# Substitutions in a minibinder against a putative pre-16S rRNA nuclease

The target was the putative pre-16S rRNA nuclease of Dictyoglomus turgidum.

Target sequence: MRVLAIDWGEKYIGLAISDPLRIIAQGLDVWEIKDEEDFVNRLKKLIKEYNVSEIVLGYPISLRGHENEKTKKIEYVAERIKTVVNLPIKFVDERFTTMEAERVLLEGDIKRRDRKLLKNKQAAVIILQKYLDSLSLDTKI

Starting binder sequence: SNEDLRKKIDKKELFKHLRDNIEKLRNKKIFIDDFIDYFSKRGVKPDKELLESADYFYRYFFQ

A model of the two together, with the target as the first chain:
Amino acid sequence: MRVLAIDWGEKYIGLAISDPLRIIAQGLDVWEIKDEEDFVNRLKKLIKEYNVSEIVLGYPISLRGHENEKTKKIEYVAERIKTVVNLPIKFVDERFTTMEAERVLLEGDIKRRDRKLLKNKQAAVIILQKYLDSLSLDTKI
Amino acid sequence: SNEDLRKKIDKKELFKHLRDNIEKLRNKKIFIDDFIDYFSKRGVKPDKELLESADYFYRYFFQ
């Protein structure tokens, strides 16, 4: 049964999915949603399609310490997911994951707009892989 | 249990094995057979999830 990671952004939502044995993360998709109902409906379909049994959410801690509104948003999203899908939800500290994702894409010489979409997906991969590595106490892939 | 044995697989050693043999494993059938054998040697019986993970790993390295 797979783990789904969600990197919740203001405009885009990055998604990553694990293999069934929970060893490695791969990018799944990037969503731009219309509203909360759209998110919930798409999430339910995705959970069923991939047989998702656990969800991880990036927990944003800014370098400047001004994450109260953003962390409250993530906590709200987590509660909404819990009420809708009844799956375990884990938070993962996402400090520096966005910067690492952006660095990888810049090295690939990808256009700025395309980088924004791919950065969100890559951040979700980094979040998920960090979680998967914590389950086995392995260093990293 | 099979699941308990799977959780004890050292991910770092698995990835080292795959990377060290990557050119020999380029053929999908050979890769899947090797992946399953790696787990079987460590007491993990083949099942649907192991087969799906083998395919996922093949796509990760070669797609």

All structures and all shifts in binding were computed predictions, untested by measurement.

## Round 1: glutamate 49 to valine, tyrosine 60 to isoleucine

With these two substitutions in helix 4, the binder ranked lower than the starting design, which remained the reference. Neither design could be placed reliably on the target, so contacts could not explain the difference.

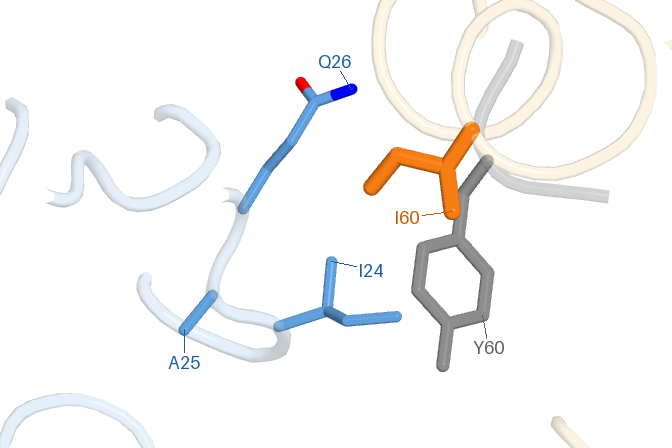
Tyrosine 60 to isoleucine near target Ile24, Ala25 and Gln26, with the old side chain gray, the new one orange and target residues blue. Only one of the repeated predictions is pictured each time, with dashes for its possible hydrogen bonds; only those that persist from model to model count as bonds in the text.

## Round 2: arginine 6 to tyrosine, tyrosine 56 to aspartate

This pair came out far ahead in the prediction and became the reference. The binder now took a defined position. In helix 1, Tyr6 rested against target Leu21. In helix 4, Asp56 formed a salt bridge with target Arg2, touched Asp19 and made a backbone hydrogen bond to Gln26. Pairing opposite charges and covering a hydrophobic leucine could both have helped, and their contributions were not separated.

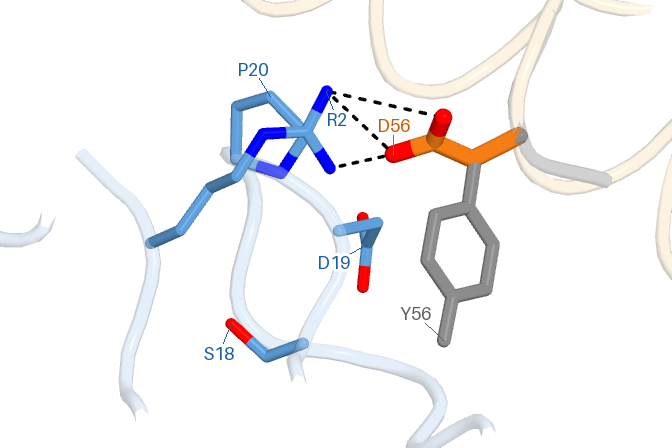
Tyrosine 56 to aspartate near target Arg2 and Asp19, with the old binder overlaid on the new pose.

## Round 3: phenylalanine 39 to serine, glutamate 52 to leucine

The variant ranked far lower than the reference and had no reliable placement. Phe39 in binder helix 3 had covered target Leu21 and Ile23, while Glu52 in helix 4 had formed a salt bridge with target Arg2 and touched Pro20. Losing the hydrophobic cover, the charge pair or both probably accounted for the drop.

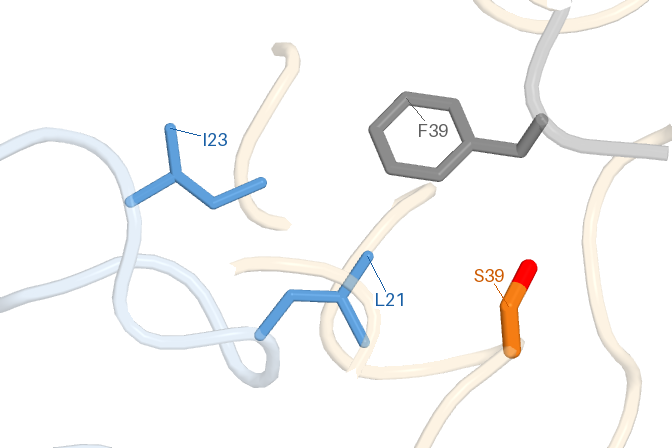
Phenylalanine 39 to serine, overlaid on the earlier pose beside target Leu21 and Ile23.

## Round 4: tyrosine 6 to histidine, lysine 11 to arginine, phenylalanine 57 to leucine

These substitutions came out about level with the reference and were not kept. In a shifted pose, binder His6 traded target Leu21 for Leu135 and a hydrogen bond to the Arg22 backbone. Arg11 in helix 2 preserved the lysine's contacts with target Ile23 and its salt bridge with Asp133. Leu57 in helix 4 still met target Ile23 and Ile24 and added Asp19. Conserving charge at position 11 and hydrophobicity at 57 may have made the set tolerable.

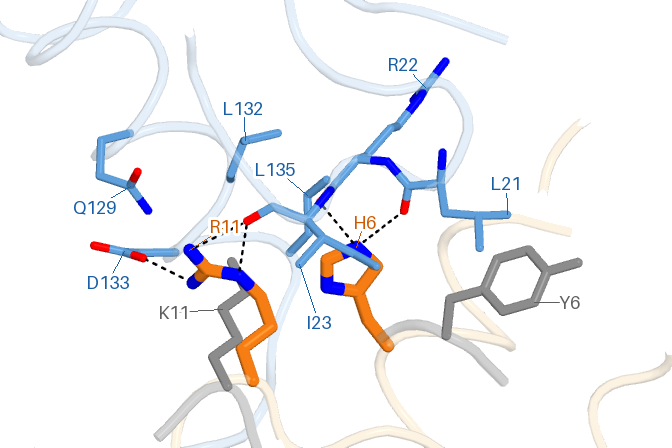
Lysine 11 to arginine and tyrosine 6 to histidine near target Leu21, Arg22, Ile23 and Asp133.

## Round 5: lysine 11 to arginine, leucine 14 to glutamate, tyrosine 60 to arginine

The combination was predicted to destabilize the complex greatly, and its binding mode became uncertain. Binder Leu14 in helix 2 had grazed target Ile23, and Tyr60 had lain against target Ile24 and Gln26. Since Arg11 was tolerated in round 4, the new charges beside the two isoleucines were the likelier cause.

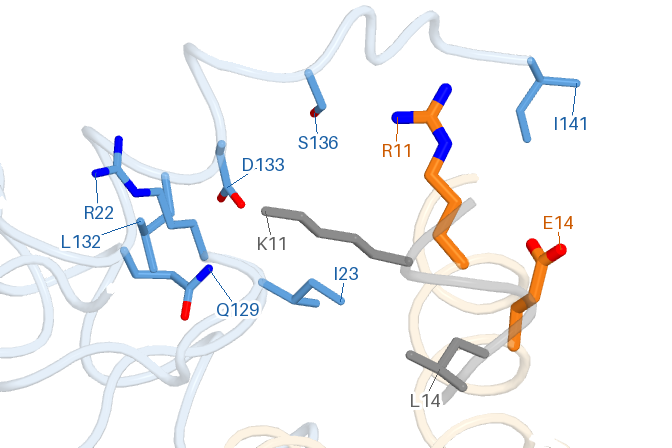
Lysine 11 to arginine and leucine 14 to glutamate, overlaid on the earlier pose near target Ile23 and Asp133.

## Round 6: phenylalanine 57 to tryptophan, arginine 59 to serine

This helix 4 pair came out behind in the prediction. Binder Trp57 kept the contacts with target Ile23 and Ile24 and added a hydrogen bond to Asp19, while position 59 only brushed target Gln26 with either side chain. The contacts did not explain the decline.

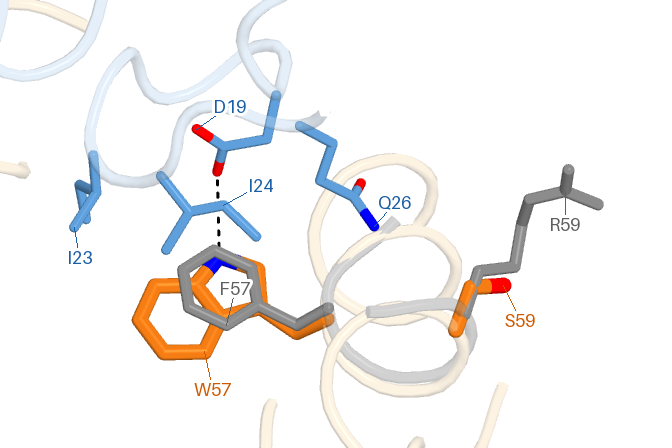
Phenylalanine 57 to tryptophan and arginine 59 to serine beside target Asp19, Ile23, Ile24 and Gln26.

## Round 7: leucine 18 to phenylalanine, aspartate 56 to tyrosine, phenylalanine 57 to valine

The resulting design ranked far lower. Binder Tyr56 replaced the salt bridge to target Arg2 with a hydrogen bond, and the smaller Val57 still reached target Ile23 and Ile24. Position 18 in helix 2 made no lasting contact in either form. Elsewhere, binder Glu49 lost its hydrogen bond to the backbone of target Met1. The missing negative charge was a plausible cause, though it was not tested alone.

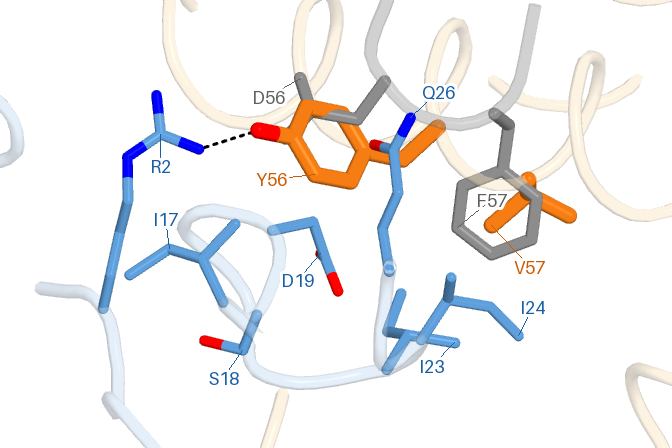
Aspartate 56 to tyrosine and phenylalanine 57 to valine near target Arg2, Ile23 and Ile24.

## Round 8: lysine 11 to tryptophan, aspartate 56 to glutamine

A large destabilization was predicted, and no dependable pose emerged. Binder Lys11 had paired with target Asp133, and Asp56 with target Arg2. The neutral replacements could sustain neither salt bridge, which probably removed anchors from helices 2 and 4 at once.

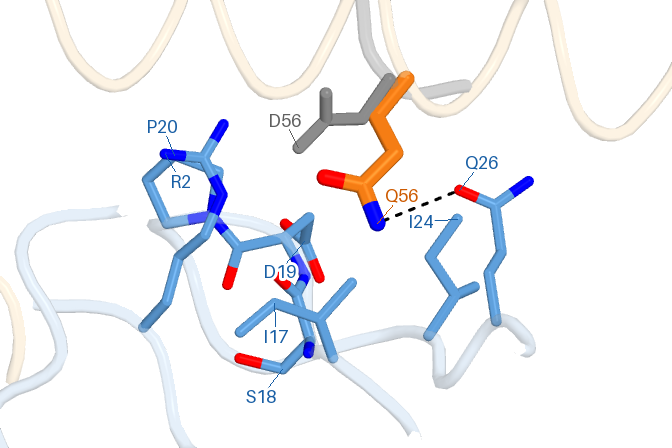
Aspartate 56 to glutamine near target Arg2, Asp19 and Gln26.

## Round 9: lysine 7 to arginine, leucine 14 to serine

This variant fell far behind in the prediction and could not be positioned with confidence. Binder Lys7 in helix 1 had only skimmed target Leu135 and Ser136, as Leu14 had target Ile23. Such light contacts did not explain the loss, although a small polar serine may have weakened the binder's own packing.

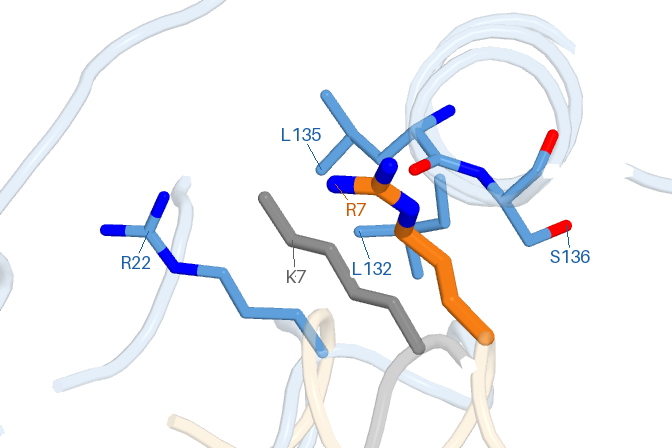
Lysine 7 to arginine, overlaid on the earlier pose near target Leu135 and Ser136.

## Round 10: phenylalanine 15 to tyrosine, leucine 50 to tyrosine, aspartate 56 to arginine

Together these ranked far lower and left the placement unresolved. Binder Phe15 in helix 2 had rested on target Ile24, and Leu50 in helix 4 had lightly touched target Leu21. Arg56 put a positive charge where aspartate had paired with target Arg2, so repulsion was a likely contributor, though the tyrosines could also have mattered.

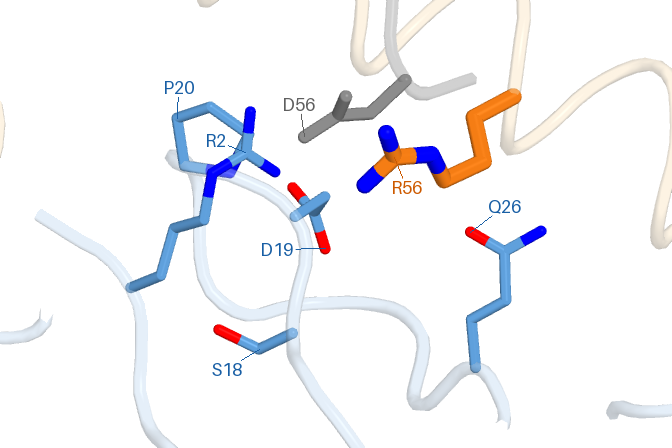
Aspartate 56 to arginine near target Arg2, Asp19 and Pro20.

## Round 11: arginine 19 to alanine, glutamate 52 to valine

The prediction put this pair far behind, without a trustworthy pose. Binder Arg19 in helix 2 had scarcely reached target Glu107, whereas Glu52 had held a salt bridge with target Arg2. Removal of that acid, also absent in round 3, seemed the stronger explanation.

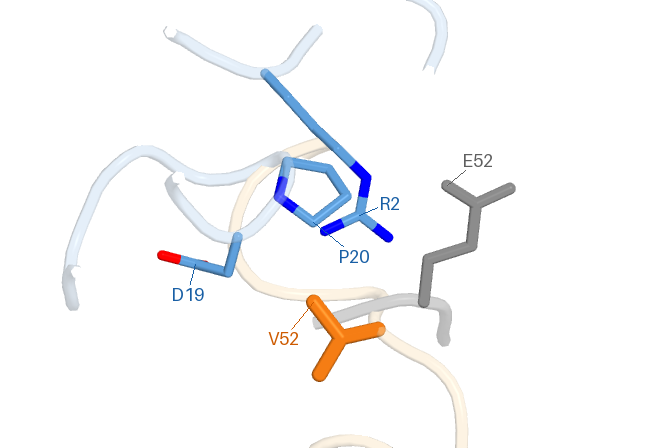
Glutamate 52 to valine, overlaid on the earlier pose beside target Arg2 and Pro20.

## Round 12: leucine 14 to valine, phenylalanine 15 to serine

Shrinking these helix 2 side chains was predicted to destabilize the complex. Binder Val14 no longer brushed target Ile23, Ser15 gave up the ring's contact with target Ile24, and binder Phe39 lost contact with target Leu21. Thinner cover over this hydrophobic patch was the probable cost.

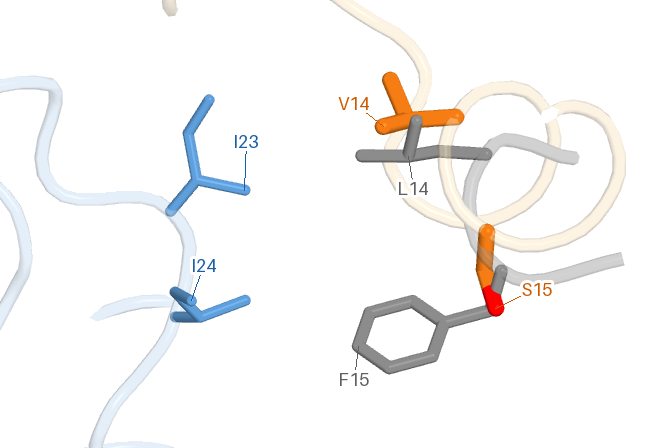
Phenylalanine 15 to serine and leucine 14 to valine near target Ile23 and Ile24.

## Round 13: arginine 19 to tyrosine, glutamate 52 to arginine

The design ranked far lower, and its pose shifted. Binder Tyr19 made no persistent contact. Arg52 still touched target Pro20 but could not form the salt bridge with target Arg2, again suggesting that position 52 needed a negative charge.

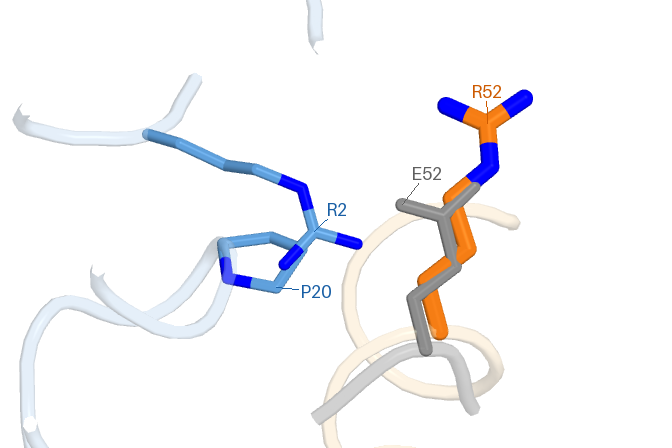
Glutamate 52 to arginine beside target Arg2 and Pro20.

## Round 14: glutamate 49 to serine, phenylalanine 57 to leucine, tyrosine 60 to glutamate

These helix 4 substitutions came out far behind in the prediction. The binder moved, and Ser49 lacked the glutamate's hydrogen bond to the backbone of target Met1. Binder Glu60 still met target Ile24 and Gln26, but set a charge against the isoleucine. Leu57 made the same contacts as in round 4, where it was tolerated, so suspicion fell on the other two substitutions.

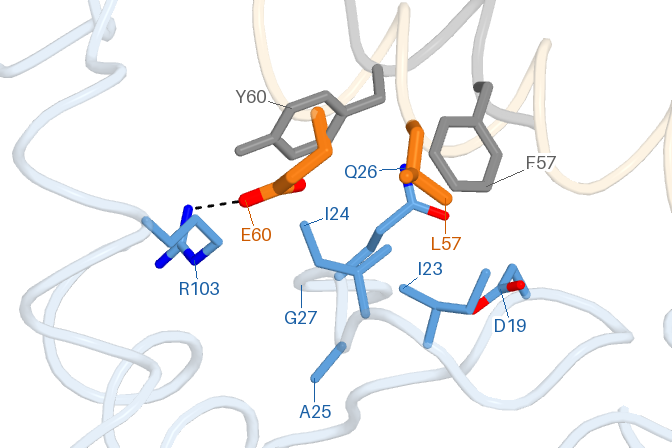
Tyrosine 60 to glutamate and phenylalanine 57 to leucine near target Ile23, Ile24 and Gln26.

## Round 15: aspartate 4 to glutamate, tyrosine 6 to isoleucine, arginine 59 to lysine

This set ranked higher and replaced the round 2 design as the reference. Binder Ile6 lay against target Leu21, as tyrosine had. Position 4 in helix 1 still had no lasting contact, and Lys59, like arginine, only grazed target Gln26. Binder Ser53 lost a hydrogen bond to the backbone of target Leu21. An aliphatic side chain may have fitted the leucine better, but the contacts did not establish the source of the gain.

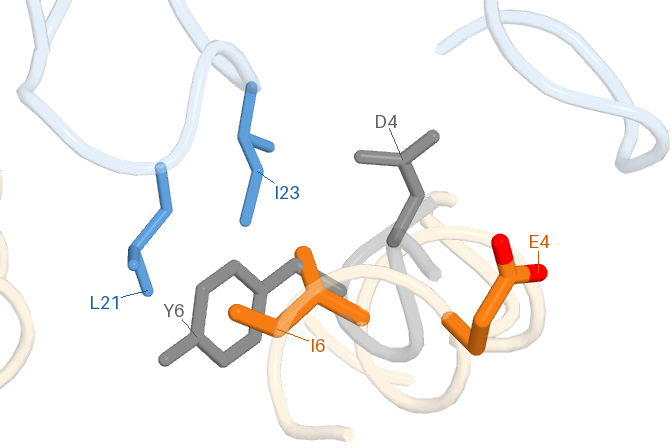
Tyrosine 6 to isoleucine and aspartate 4 to glutamate, with target Leu21 and Ile23.

## Round 16: isoleucine 9 to asparagine, lysine 12 to arginine, phenylalanine 15 to tyrosine

Against the new reference, the variant ranked far lower. Asn9, in a binder loop, brushed target Ser136 instead of Asp138, which Arg12 in helix 2 now just reached. Tyr15 stayed on target Ile24. Binder Phe39 lost contact with target Leu21, but new hydrogen bonds formed elsewhere, leaving the size of the drop unexplained.

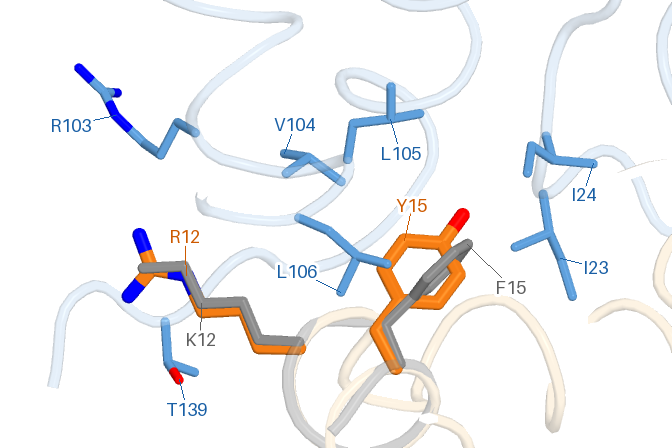
Phenylalanine 15 to tyrosine and lysine 12 to arginine near target Ile23, Ile24 and Arg103, with the old binder overlaid on the new pose.

## Round 17: phenylalanine 15 to tryptophan, aspartate 56 to histidine

The pair was predicted to destabilize the complex severely. Binder Trp15 remained against target Ile24. His56 touched more of the target than aspartate had but offered target Arg2 only a hydrogen bond, and binder Glu52 lost its salt bridge to that arginine too. Broader contact apparently could not replace the charge pairing.

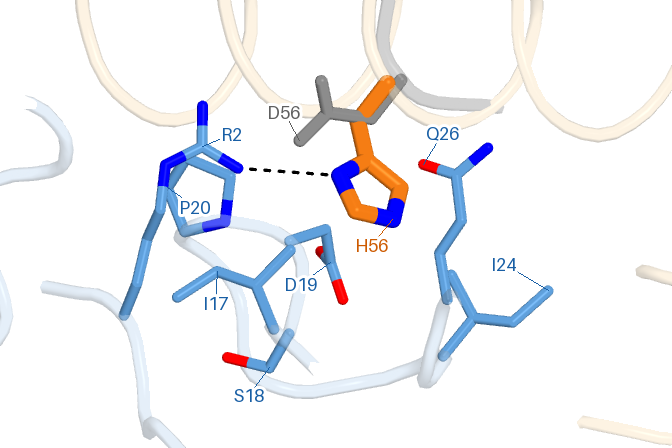
Aspartate 56 to histidine near target Arg2, Ser18, Asp19 and Gln26.

## The final design and what the predictions favored

The best design came from round 15 and ranked far higher than the start, with a confidently predicted interface. It carried aspartate 4 to glutamate, arginine 6 to isoleucine, tyrosine 56 to aspartate and arginine 59 to lysine.

Final binder sequence: SNEELIKKIDKKELFKHLRDNIEKLRNKKIFIDDFIDYFSKRGVKPDKELLESADDFYKYFFQ

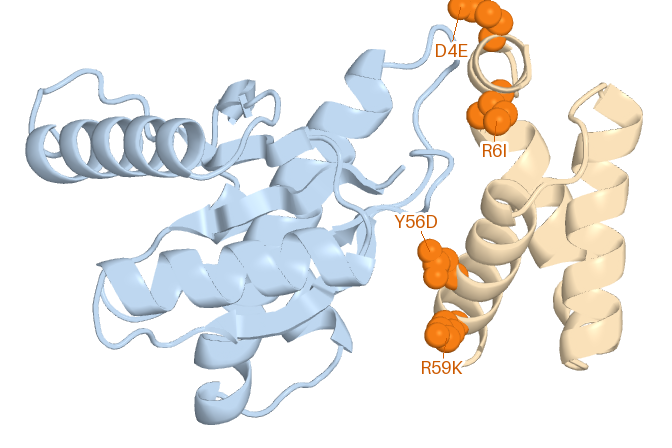
The final complex, with the target pale blue, the binder pale orange and side chains that differ from the start as orange spheres.

Substitutions always came in groups, so preferences at single positions were inferred. The predictions most consistently favored acidic side chains at binder positions 52 and 56, both paired with target Arg2. They also favored hydrophobic cover for a target loop: binder Ile6 and Phe39 on its Leu21, Phe39 and Phe57 on its Ile23, and Phe15, Phe57 and Tyr60 on its Ile24. Around that patch, a positive side chain at binder position 11 paired with target Asp133, while binder Glu49 and Ser53 formed hydrogen bonds to the target's Met1 backbone and Asp19, respectively.

The predictions disfavored designs that neutralized or reversed either acid facing target Arg2, put charges at binder positions 14 or 60, or shrank positions 14, 15 or 39. Designs with larger aromatic side chains at 15 or 57 also ranked lower, even when they gained contacts.